A phenylalanine on a helix was the only aromatic residue in the site, where it lay among polar helical neighbours, a short stretch of strand, and loops bearing arginine and lysine. The target was an alkyl hydroperoxide reductase subunit C/thiol specific antioxidant domain-containing protein from a Planctomycetaceae bacterium.

Its sequence was: MPFCRFASRIRRSAVVAFALAVLTVAGGADKPPIRSGRSIGQAVPSFYVRAVTGPLRNKSICYVCRNGSRPCVMVLFRNTGPALGKLLKEIDKVVDRNRAEGLRSFGVLISPDPGRAISPLQTMAFNQKVSLPLSVATDVVGSPSCQNIHRQAEVTVVLYRRMKVVGRFGFRSRELDDVGTRRVLVGIKQLLGESQN

The 76-residue minibinder began as: SIERYARIIEKVLGITNPRQKNFLRQKLNAYGGGLDDAKFIKFFRRFRRYYRGSDDDDDDDDDEELERRARRLLRQ

The two are predicted to dock like this:
């Protein structure tokens, strides 16, 4: 299981080649969806967070490690808000209905100051009745060597199983809405269909 | 009172972290003077869900036992 590694010089060459292949994609009729998270088929690196809610609250833990090969919904976000809370509640429902199939989820608020991020996270979890485990981490978790979160992505959803990315969704500030939430839920259904094979 | 309700919840859920204790009181105070025993049980269920989350190792028997303990302490 790979851990997040920061500032790897050897991997610059591979990343540069990949970035060059994407350089010319600019604009369309509507803004194209941003690509946030590691690419489909890549490994999901392990990383440590400080749990804020859930049974592991107040501990430093690695959800990727603990969830192992299970199908997982990982949500990384930079801010709290009503649209995010609504998405997280919908994920709660799907996980509850599919727990026997191994489905798990967790959320990570990535921040330059994780300590200051705890209070707004608690408030969102309580006020919006979010019960999936929520945590904080430094925004270094979003780096290309770790989860590779797009700079403009306020919310990133990574669907993975056997520690490999199966799907990913990125939402800019104020871009997450009911249509985006439905797309994530369809992706989770597909994740579960593949895990049964 | 608010403080009595807070102490019951702390005891039943095993809350020892000061930040969590402060958050609990903040949310209880938001109810103002209208909190009665029936509303307390609804609040307890909501706060338990927030605090314990939806862990894969939880079972419904544990949650029911915690609620029974809260009701018992409320009657004292």
């Amino acid at each position: 299981m790979p851990f997040c590694r920061f500032a790897s010089r050897i991997r610059r060459s591979a990343v540069v080649a990949f970035a060059l292949a994407v350089l010319t994609v600019a604009g369309g009729a509507d803004k194209p969806p941003i690509r946030s998270g590691r690419s489909i088929g890549q490994a999901v690196p392990s990383f440590y967070v400080r749990a804020v809610t859930g049974p592991l609250r107040n501990k430093s833990i690695c959800y990727v490690c603990r969830n192992g090969s299970r199908p997982c919904v990982m949500v990384l976000f930079r801010n709290t808000g009503p649209a995010l809370g609504k998405l997280l509640k919908e994920i709660d429902k799907v996980v509850d209905r599919n727990r026997a199939e191994g489905l798990r989820s967790f959320g990570v608020l990535i921040s330059p100051d994780p300590g200051r991020a705890i209070s707004p996270l608690q408030t969102m979890a309580f006020n919006q009745k979010v019960s999936l485990p929520l945590s904080v981490a430094t925004d270094v978790v979003g780096s290309p060597s770790c989860q590779n979160i797009h700079r403009q992505a306020e919310v990133t959803v990574v669907l993975y199983r056997r520690m490999k990315v199966v799907g990913r969704f990125g939402f800019r500030s104020r871009e997450l809405d009911d249509v985006g939430t439905r797309r994530v839920l369809v992706g989770i259904k597909q994740l579960l269909g593949e895990s049964q094979n | 009172s608010i403080e009595r309700y807070a102490r019951i919840i702390e005891k039943v859920l095993g809350i020892t972290n000061p930040r969590q204790k402060n958050f609990l009181r903040q949310k209880l105070n938001a109810y103002g003077g209208g909190l009665d025993d029936a509303k307390f049980i609804k609040f307890f269920r909501r706060f338990r869900r927030y605090y314990r989350g939806s862990d894969d190792d939880d079972d419904d028997d544990d949650d029911e036992e915690l609620e029974r303990r809260a009701r018992r302490l409320l009657r004292q």

In each round, a script made substitutions in the template, meaning the best binder design so far. All structures and effects on binding were computed rather than measured, and may be mistaken.

## Round 1: Arg52, Asp55, Asp56

The starting design, which had no reliable placement on the target, received p.Arg52Trp in helix 3 and p.Asp55Glu and p.Asp56Gly in the following loop. The variant ranked lower. It could not be placed either, so no contacts explained the difference.

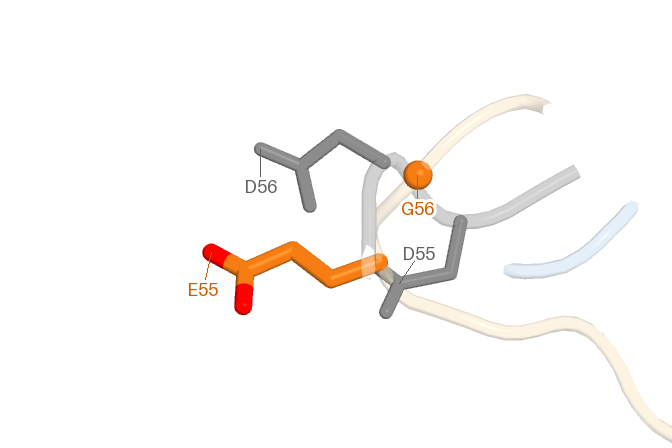
Substitutions p.Asp55Glu and p.Asp56Gly, with old side chains gray and new ones orange; target residues, blue elsewhere, were too distant to draw. Only one of the repeated predictions is pictured each time, with dashes for its possible hydrogen bonds; the text follows the consensus of the predictions, so the two can differ.

## Round 2: Arg48, Tyr51

Two helix 3 side chains without known partners were shortened by p.Arg48Ala and p.Tyr51Ala. This design scored below the starting template. Its position also remained uncertain, leaving the cause unknown.

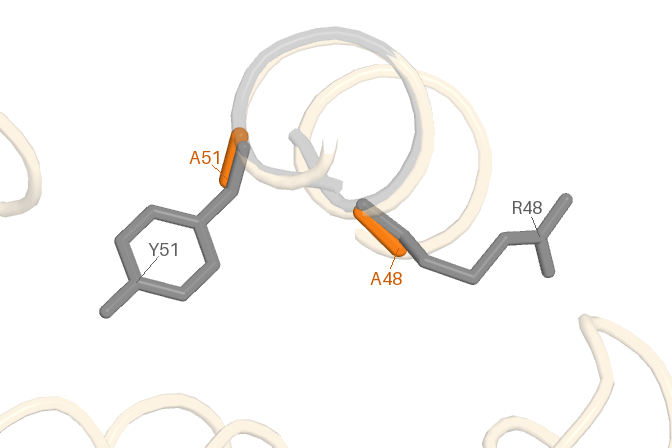
The old binder laid onto the new pose at p.Tyr51Ala and p.Arg48Ala, with no target residue nearby.

## Round 3: Arg19, Gln26, Asp55

Still on the starting design, p.Arg19Leu and p.Gln26Lys in helix 2 accompanied p.Asp55Glu. The combination came out ahead in the prediction and became the template.

A defined interface appeared. Glu55 rested against target Pro55 and Pro133 and formed a salt bridge with Arg99. Leu19 grazed target Ile118 and Gln122, and Lys26 grazed Ser119 and Thr123. Glutamate's longer reach may have helped, although the same substitution had not sufficed in round 1.

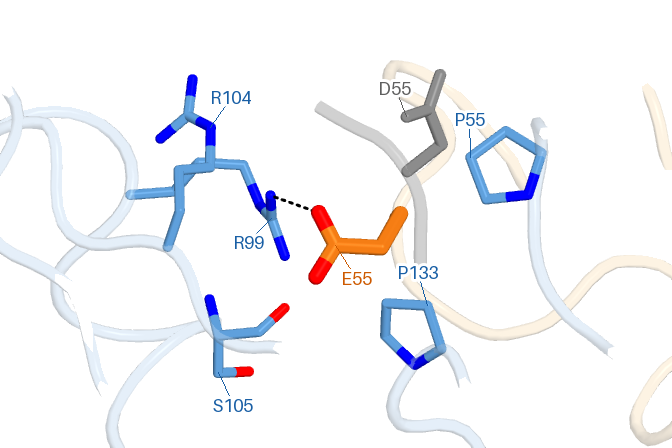
Substitution p.Asp55Glu among target Pro55, Arg99, Arg104, Ser105 and Pro133.

## Round 4: Ile15, Phe47, Arg52

This round combined p.Ile15Val, p.Phe47Met and p.Arg52Trp. Loop residue Ile15 had no lasting target contact; in helix 3, Phe47 lay against target Phe126 and Arg52 sat near the similarly charged target Arg57. The variant ranked far lower and was discarded. It lost its defined placement, perhaps because flexible methionine replaced ring-to-ring packing poorly, though that change was not isolated.

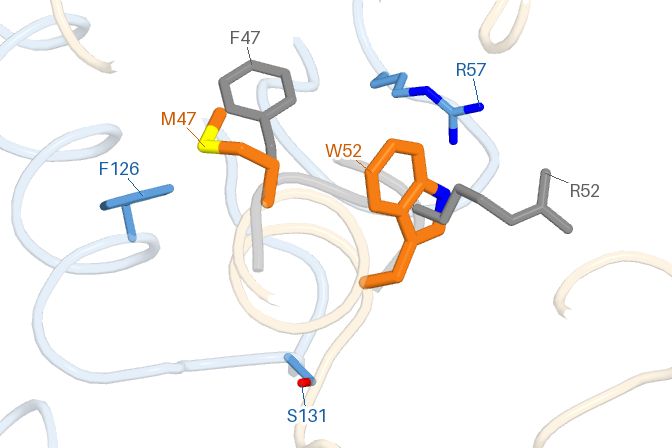
Substitutions p.Arg52Trp and p.Phe47Met laid onto the earlier pose, beside target Arg57, Phe126 and Ser131.

## Round 5: Lys27, Asp62

Next came p.Lys27Met in helix 2 and p.Asp62Glu in helix 4. Lys27 had touched target Phe126 and hydrogen-bonded to Asn127, while Asp62 had no steady partner. The result was expected to be a stronger binder, and both substitutions were kept.

Met27 retained only the Phe126 contact, and Glu62 remained unengaged. Binder Lys26 gained a hydrogen bond to target Ser119, while binder Arg49 and Ser54 lost bonds. An uncharged side chain plausibly suited the aromatic ring better than lysine had.

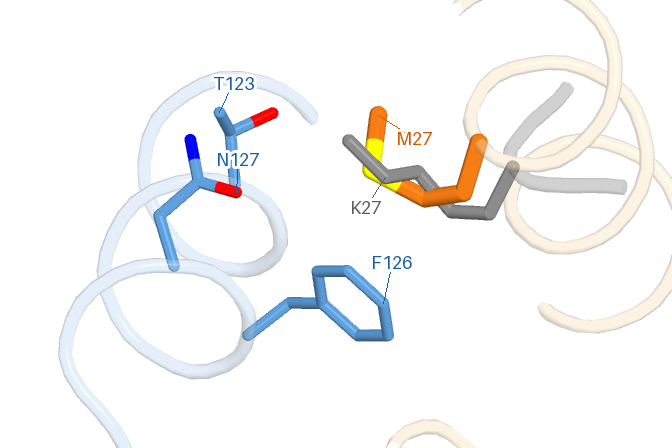
Substitution p.Lys27Met beside target Thr123, Phe126 and Asn127.

## Round 6: Met27, Arg46, Tyr50

Three residues touching target Phe126 were changed by p.Met27Val, p.Arg46Tyr and p.Tyr50Phe. From helix 3, Arg46 had also hydrogen-bonded to the target backbone at Phe126 and Asn127, and Tyr50 to target Gln122. The variant scored far below the template, which was retained.

All three replacements still reached Phe126, but Tyr46 lacked the Asn127 bond and Phe50 had no hydroxyl for Gln122, which bonded to binder Gln20 instead. Contact with the ring alone was apparently insufficient.

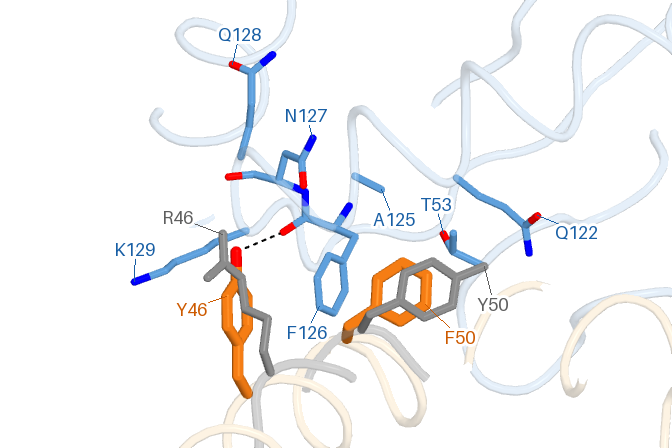
Substitutions p.Tyr50Phe and p.Arg46Tyr with target Thr53, Gln122, Phe126, Asn127 and Lys129.

## Round 7: Asn17, Tyr51, Arg52

The substitutions were p.Asn17Asp, p.Tyr51Ala and p.Arg52Trp. Loop residue Asn17 had rested on target Asn58. Tyr51 had met target Arg57 through packing and a backbone hydrogen bond, while Arg52 only brushed it. The design came out far ahead in the prediction and became the template.

The binder shifted, and Asp17 made no steady contact. Ala51 settled against target Phe126 with its backbone bonded to Gln122, while Trp52 lay against Arg57. Binder Gln20, Phe23 and Tyr50 gained contacts with target Gln122, Ser119 and Lys129, respectively. Alanine may have allowed a closer approach, and tryptophan offered arginine an aromatic face in place of a like charge. Each had appeared separately in lower-ranking variants, so any benefit probably depended on context.

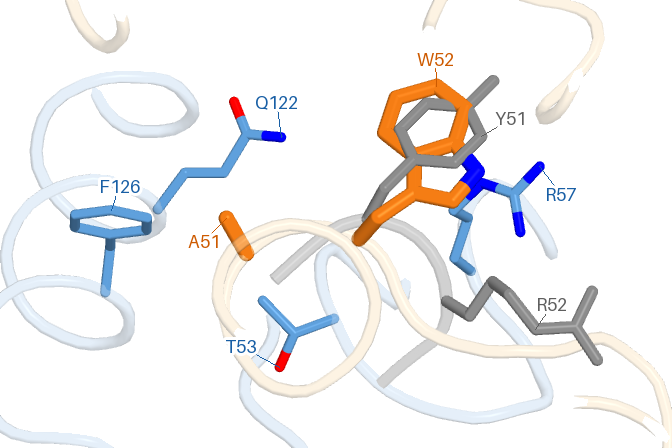
The old binder laid onto the new pose at p.Tyr51Ala and p.Arg52Trp, with target Thr53, Arg57, Gln122 and Phe126.

## Round 8: Gln20, Phe23, Arg46

Helix 2 received p.Gln20Glu and p.Phe23Leu, and helix 3 p.Arg46Glu. Gln20 had bonded to target Gln122, Phe23 had covered target Ser119 and Gln122, and Arg46 had held the target backbone near Lys129. Expected to be a much weaker binder, the variant was dropped.

Leu23 kept both packing partners, and Glu20 and Glu46 formed salt bridges with target Arg57 and Lys129, respectively. These charge pairs apparently did not repay the lost hydrogen bonds; glutamate cannot donate to backbone carbonyls as arginine does.

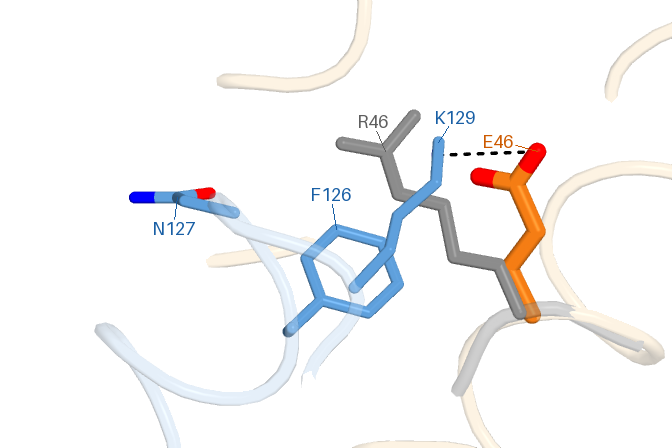
Substitution p.Arg46Glu near target Phe126, Asn127 and Lys129.

## Round 9: Tyr50, Glu55

Here p.Tyr50Asp was paired with p.Glu55Trp. Tyr50 had lain along target Lys129, Val130 and Ser131, whereas Glu55 by now only skimmed target Pro55. The pair ranked far lower and was not kept. No dependable binding position remained, and the loss of tyrosine's broad packing surface seemed the likelier cause.

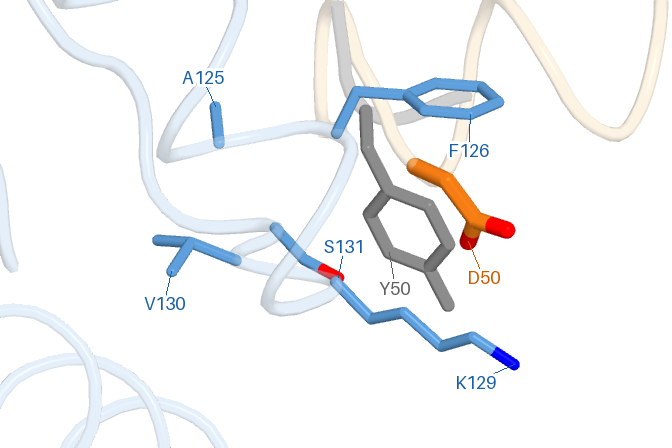
Substitution p.Tyr50Asp with target Ala125, Phe126, Lys129, Val130 and Ser131.

## Round 10: Leu13, Gly53

Helix 1 received p.Leu13Ala, and the loop after helix 3 p.Gly53Asn. Leu13 had no persistent target contact, and Gly53 only grazed target Gly54. The variant scored far below the template and was set aside. It could not be docked reliably, which the earlier contacts did not explain. Leucine may have supported the binder's fold, or glycine a tight turn.

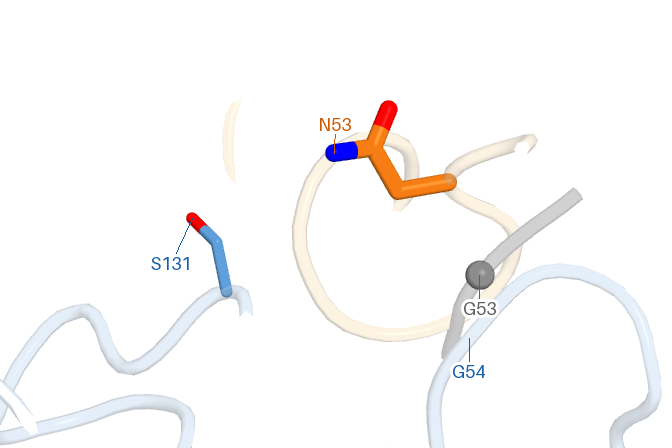
Substitution p.Gly53Asn near target Gly54 and Ser131.

## Round 11: Phe23, Tyr50, Glu55

This variant carried p.Phe23Trp, p.Tyr50Glu and p.Glu55Arg. On the target, the original residues had respectively contacted Ser119 and Gln122, the Lys129–Ser131 loop and, faintly, Pro55. It came out far behind in the prediction and was discarded. Its placement was unresolved, as in round 9, again suggesting that an acid could not replace Tyr50, although tryptophan's bulk may have contributed.

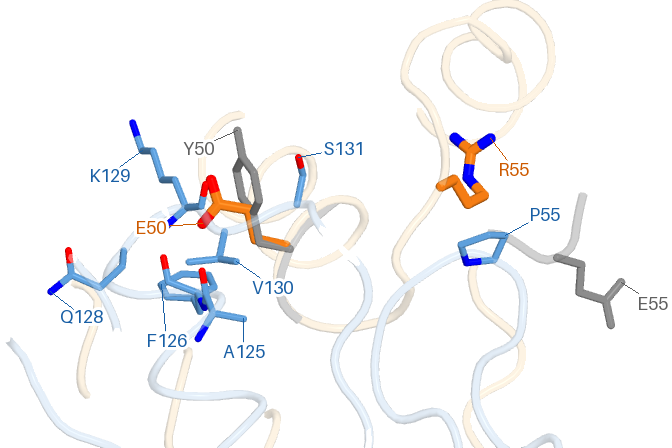
Substitutions p.Tyr50Glu and p.Glu55Arg laid onto the earlier pose, with target Pro55, Phe126 and Lys129–Ser131.

## Round 12: Tyr31, Ala51, Trp52

Substitution p.Tyr31Glu in helix 2 joined p.Ala51Phe and p.Trp52Leu. Tyr31 and Ala51 had both touched target Phe126, and Trp52 target Arg57. The design ranked far lower, leaving the template unchanged.

The binder moved, and Glu31 held no steady contact. Phe51 engaged target Arg57 much as Tyr51 once had, while Leu52 made only glancing contacts. A large ring at position 51 thus seemed to favor the arrangement preceding round 7.

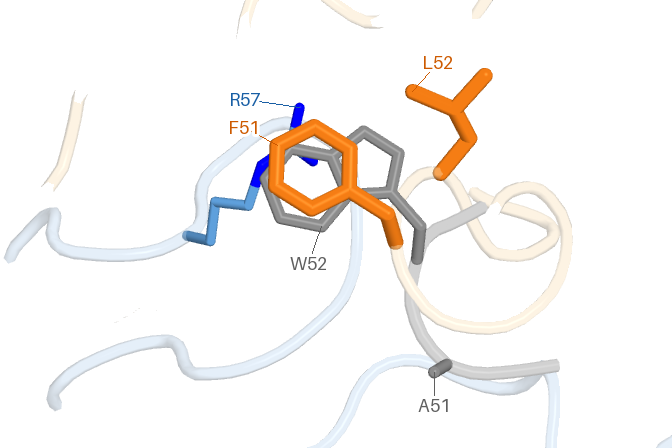
The old binder laid onto the new pose at p.Ala51Phe and p.Trp52Leu, beside target Arg57.

## Round 13: Phe23, Phe47, Ala51

The script introduced p.Phe23Tyr, p.Phe47Arg and p.Ala51Glu. Phe23 had covered target Ser119 and Gln122, while Phe47 and Ala51 bordered target Phe126. The result was expected to be a much weaker binder and was not retained. No trustworthy complex emerged, plausibly because two charged side chains were costly to bury beside a nonpolar ring.

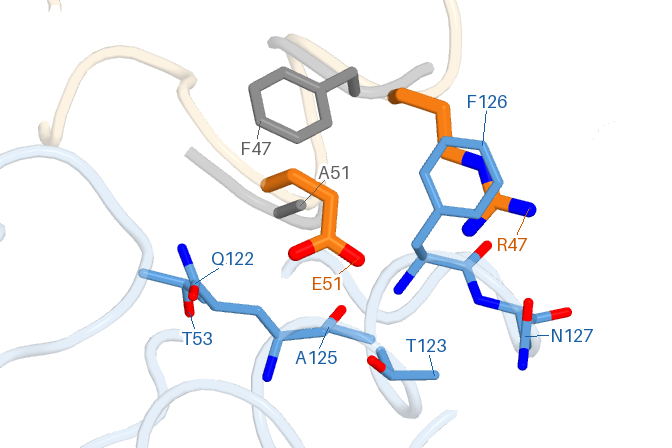
Substitutions p.Ala51Glu and p.Phe47Arg laid onto the earlier pose, with target Thr53, Gln122, Thr123 and Phe126.

## Round 14: Phe47, Ala51

The same two neighbours of target Phe126 underwent p.Phe47Ile and p.Ala51Ile. The variant scored far below the template and was dropped.

Both isoleucines still touched Phe126, but the backbone of Ile51 bonded to target Gly54 rather than Gln122. Shape therefore seemed to matter as well as hydrophobicity: a branched side chain may have fitted poorly where a flat ring or a methyl group had been.

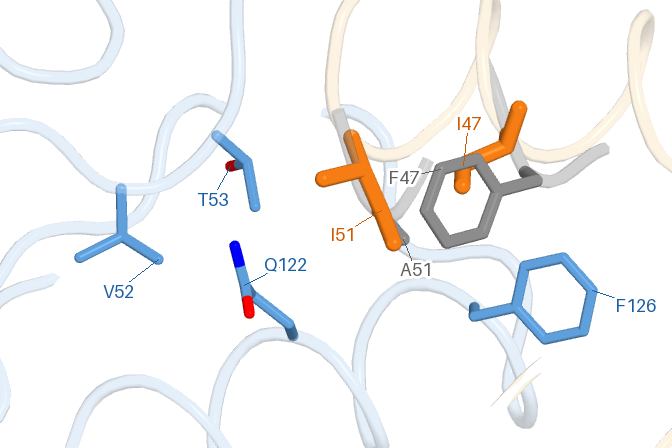
Substitutions p.Ala51Ile and p.Phe47Ile among target Val52, Thr53, Gln122 and Phe126.

## Round 15: Tyr31, Arg46, Phe47

Together, p.Tyr31Pro, p.Arg46Asp and p.Phe47Arg replaced three residues surrounding target Phe126. The design came out far behind in the prediction, and the template stood. The variant had no settled position. Proline could have distorted helix 2, aspartate could not donate arginine's hydrogen bonds, and Arg47 brought charge to a nonpolar contact, but their effects were inseparable.

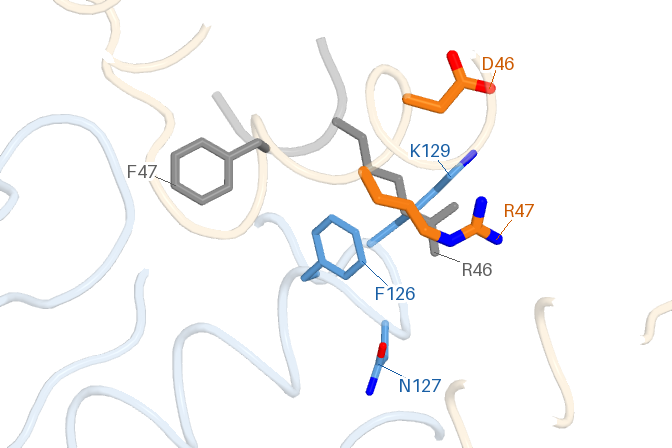
Substitutions p.Arg46Asp and p.Phe47Arg with target Phe126, Asn127 and Lys129.

## Round 16: Phe23, Arg46, Tyr50

This round applied p.Phe23Tyr, p.Arg46Gln and p.Tyr50His. Phe23 had rested on the target helix, Arg46 had bonded to its backbone, and Tyr50 had lined the following target loop. The variant ranked far lower and was discarded.

Tyr23 gained a hydrogen bond to target Thr123 but left Gln122, and Gln46 lacked the Asn127 bond. His50 hydrogen-bonded to target Lys129, Val130 and Ser131. The added bonds, which must compete with water, probably did not offset the lost contacts.

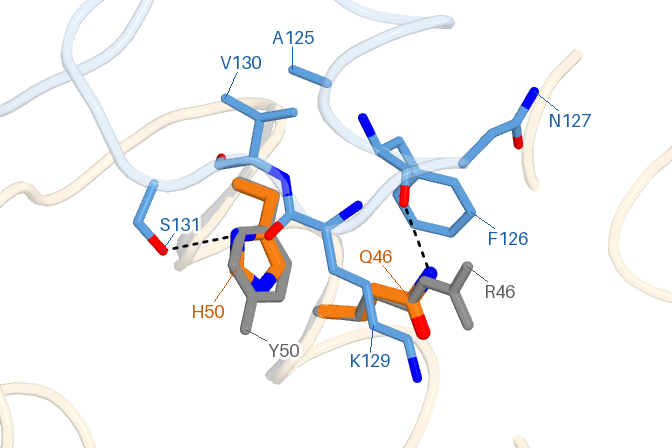
Substitutions p.Tyr50His and p.Arg46Gln beside target Phe126, Asn127 and Lys129–Ser131.

## Round 17: Phe23, Arg46, Asp57

Two of those contacts were revisited by p.Phe23Gln and p.Arg46Lys, alongside p.Asp57Asn at a loop position without a steady partner. The design scored below the template and was not adopted.

Gln23 hydrogen-bonded to target Ser119 and Thr123 but no longer covered Gln122, and Asn57 stayed unengaged. Lys46 touched target Phe126 and Lys129 without bonding to the backbone, suggesting that arginine's forked guanidinium group supplied more than positive charge.

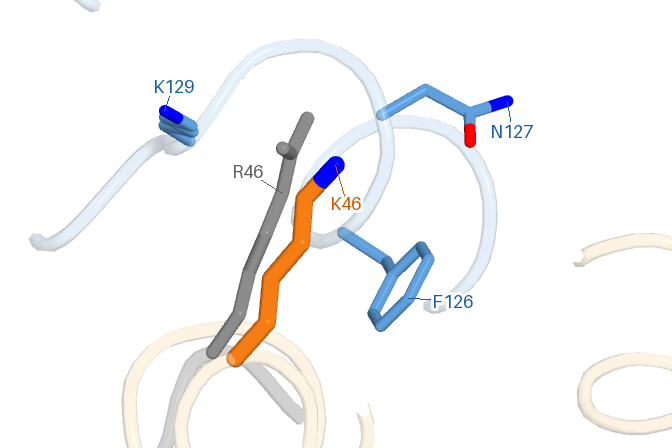
Substitution p.Arg46Lys near target Phe126, Asn127 and Lys129.

## Round 18: Asp56, Asp59

The binder's acidic loop received p.Asp56Gly and p.Asp59Ser. Asp56 had brushed target Pro55, and Asp59 had no lasting contact. The variant ranked higher, and both substitutions were kept.

Gly56 formed a main-chain hydrogen bond with target Leu56, and binder Ser54 paired with the backbone of target Gly54, Leu56 and Arg57. Ser59 remained unengaged. Glycine's flexibility probably let the loops align, an opportunity it may have lacked in round 1, before an interface was defined.

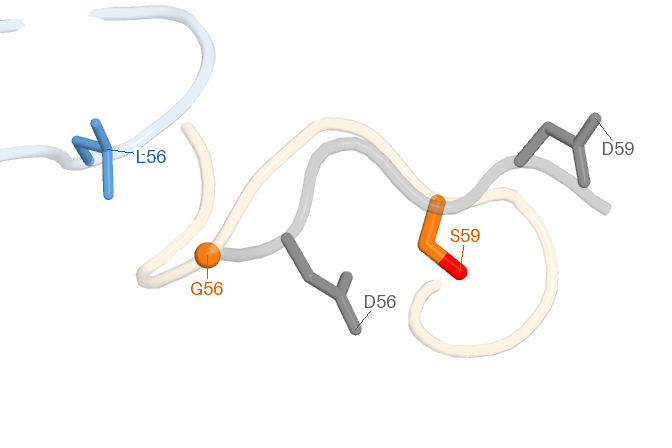
Substitutions p.Asp56Gly and p.Asp59Ser with target Leu56.

## The resulting design

The round 18 design was the best overall, ranking far higher than the start and having a confidently predicted interface. It carried p.Arg19Leu, p.Gln26Lys and p.Asp55Glu from round 3, p.Lys27Met and p.Asp62Glu from round 5, p.Asn17Asp, p.Tyr51Ala and p.Arg52Trp from round 7, and p.Asp56Gly and p.Asp59Ser from round 18.

Its sequence was: SIERYARIIEKVLGITDPLQKNFLRKMLNAYGGGLDDAKFIKFFRRFRRYAWGSEGDDSDDEDEELERRARRLLRQ

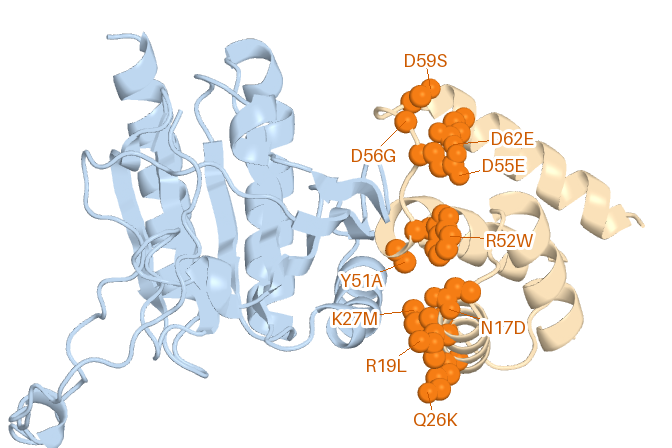
The final complex, with the target pale blue, the binder pale orange, and side chains differing from the start as orange spheres.

Because substitutions always came in groups, the preferences at single positions remained inferences. The predictions chiefly favored a largely nonpolar enclosure for target Phe126, built from binder Met27, the aromatic Tyr31, Phe43 and Phe47, and a small Ala51. Around it, they favored arginine at binder position 46 to bond to the target backbone, tyrosine at 50 along target Lys129–Ser131, and phenylalanine at 23 over target Ser119 and Gln122, with binder Gln20 bonding to the latter. At the second patch, they favored binder Trp52 against target Arg57 and a flexible loop whose Ser54 and Gly56 paired with the target backbone; binder Asp57 added a salt bridge to target Arg66.

The predictions disfavored variants with charged or branched aliphatic side chains at binder positions 47 and 51, bulk at 51, acids at 50, or replacements for Phe23 and Arg46. Additional salt bridges and side-chain hydrogen bonds did not rescue designs that had given up this close packing or the bonds to the target backbone.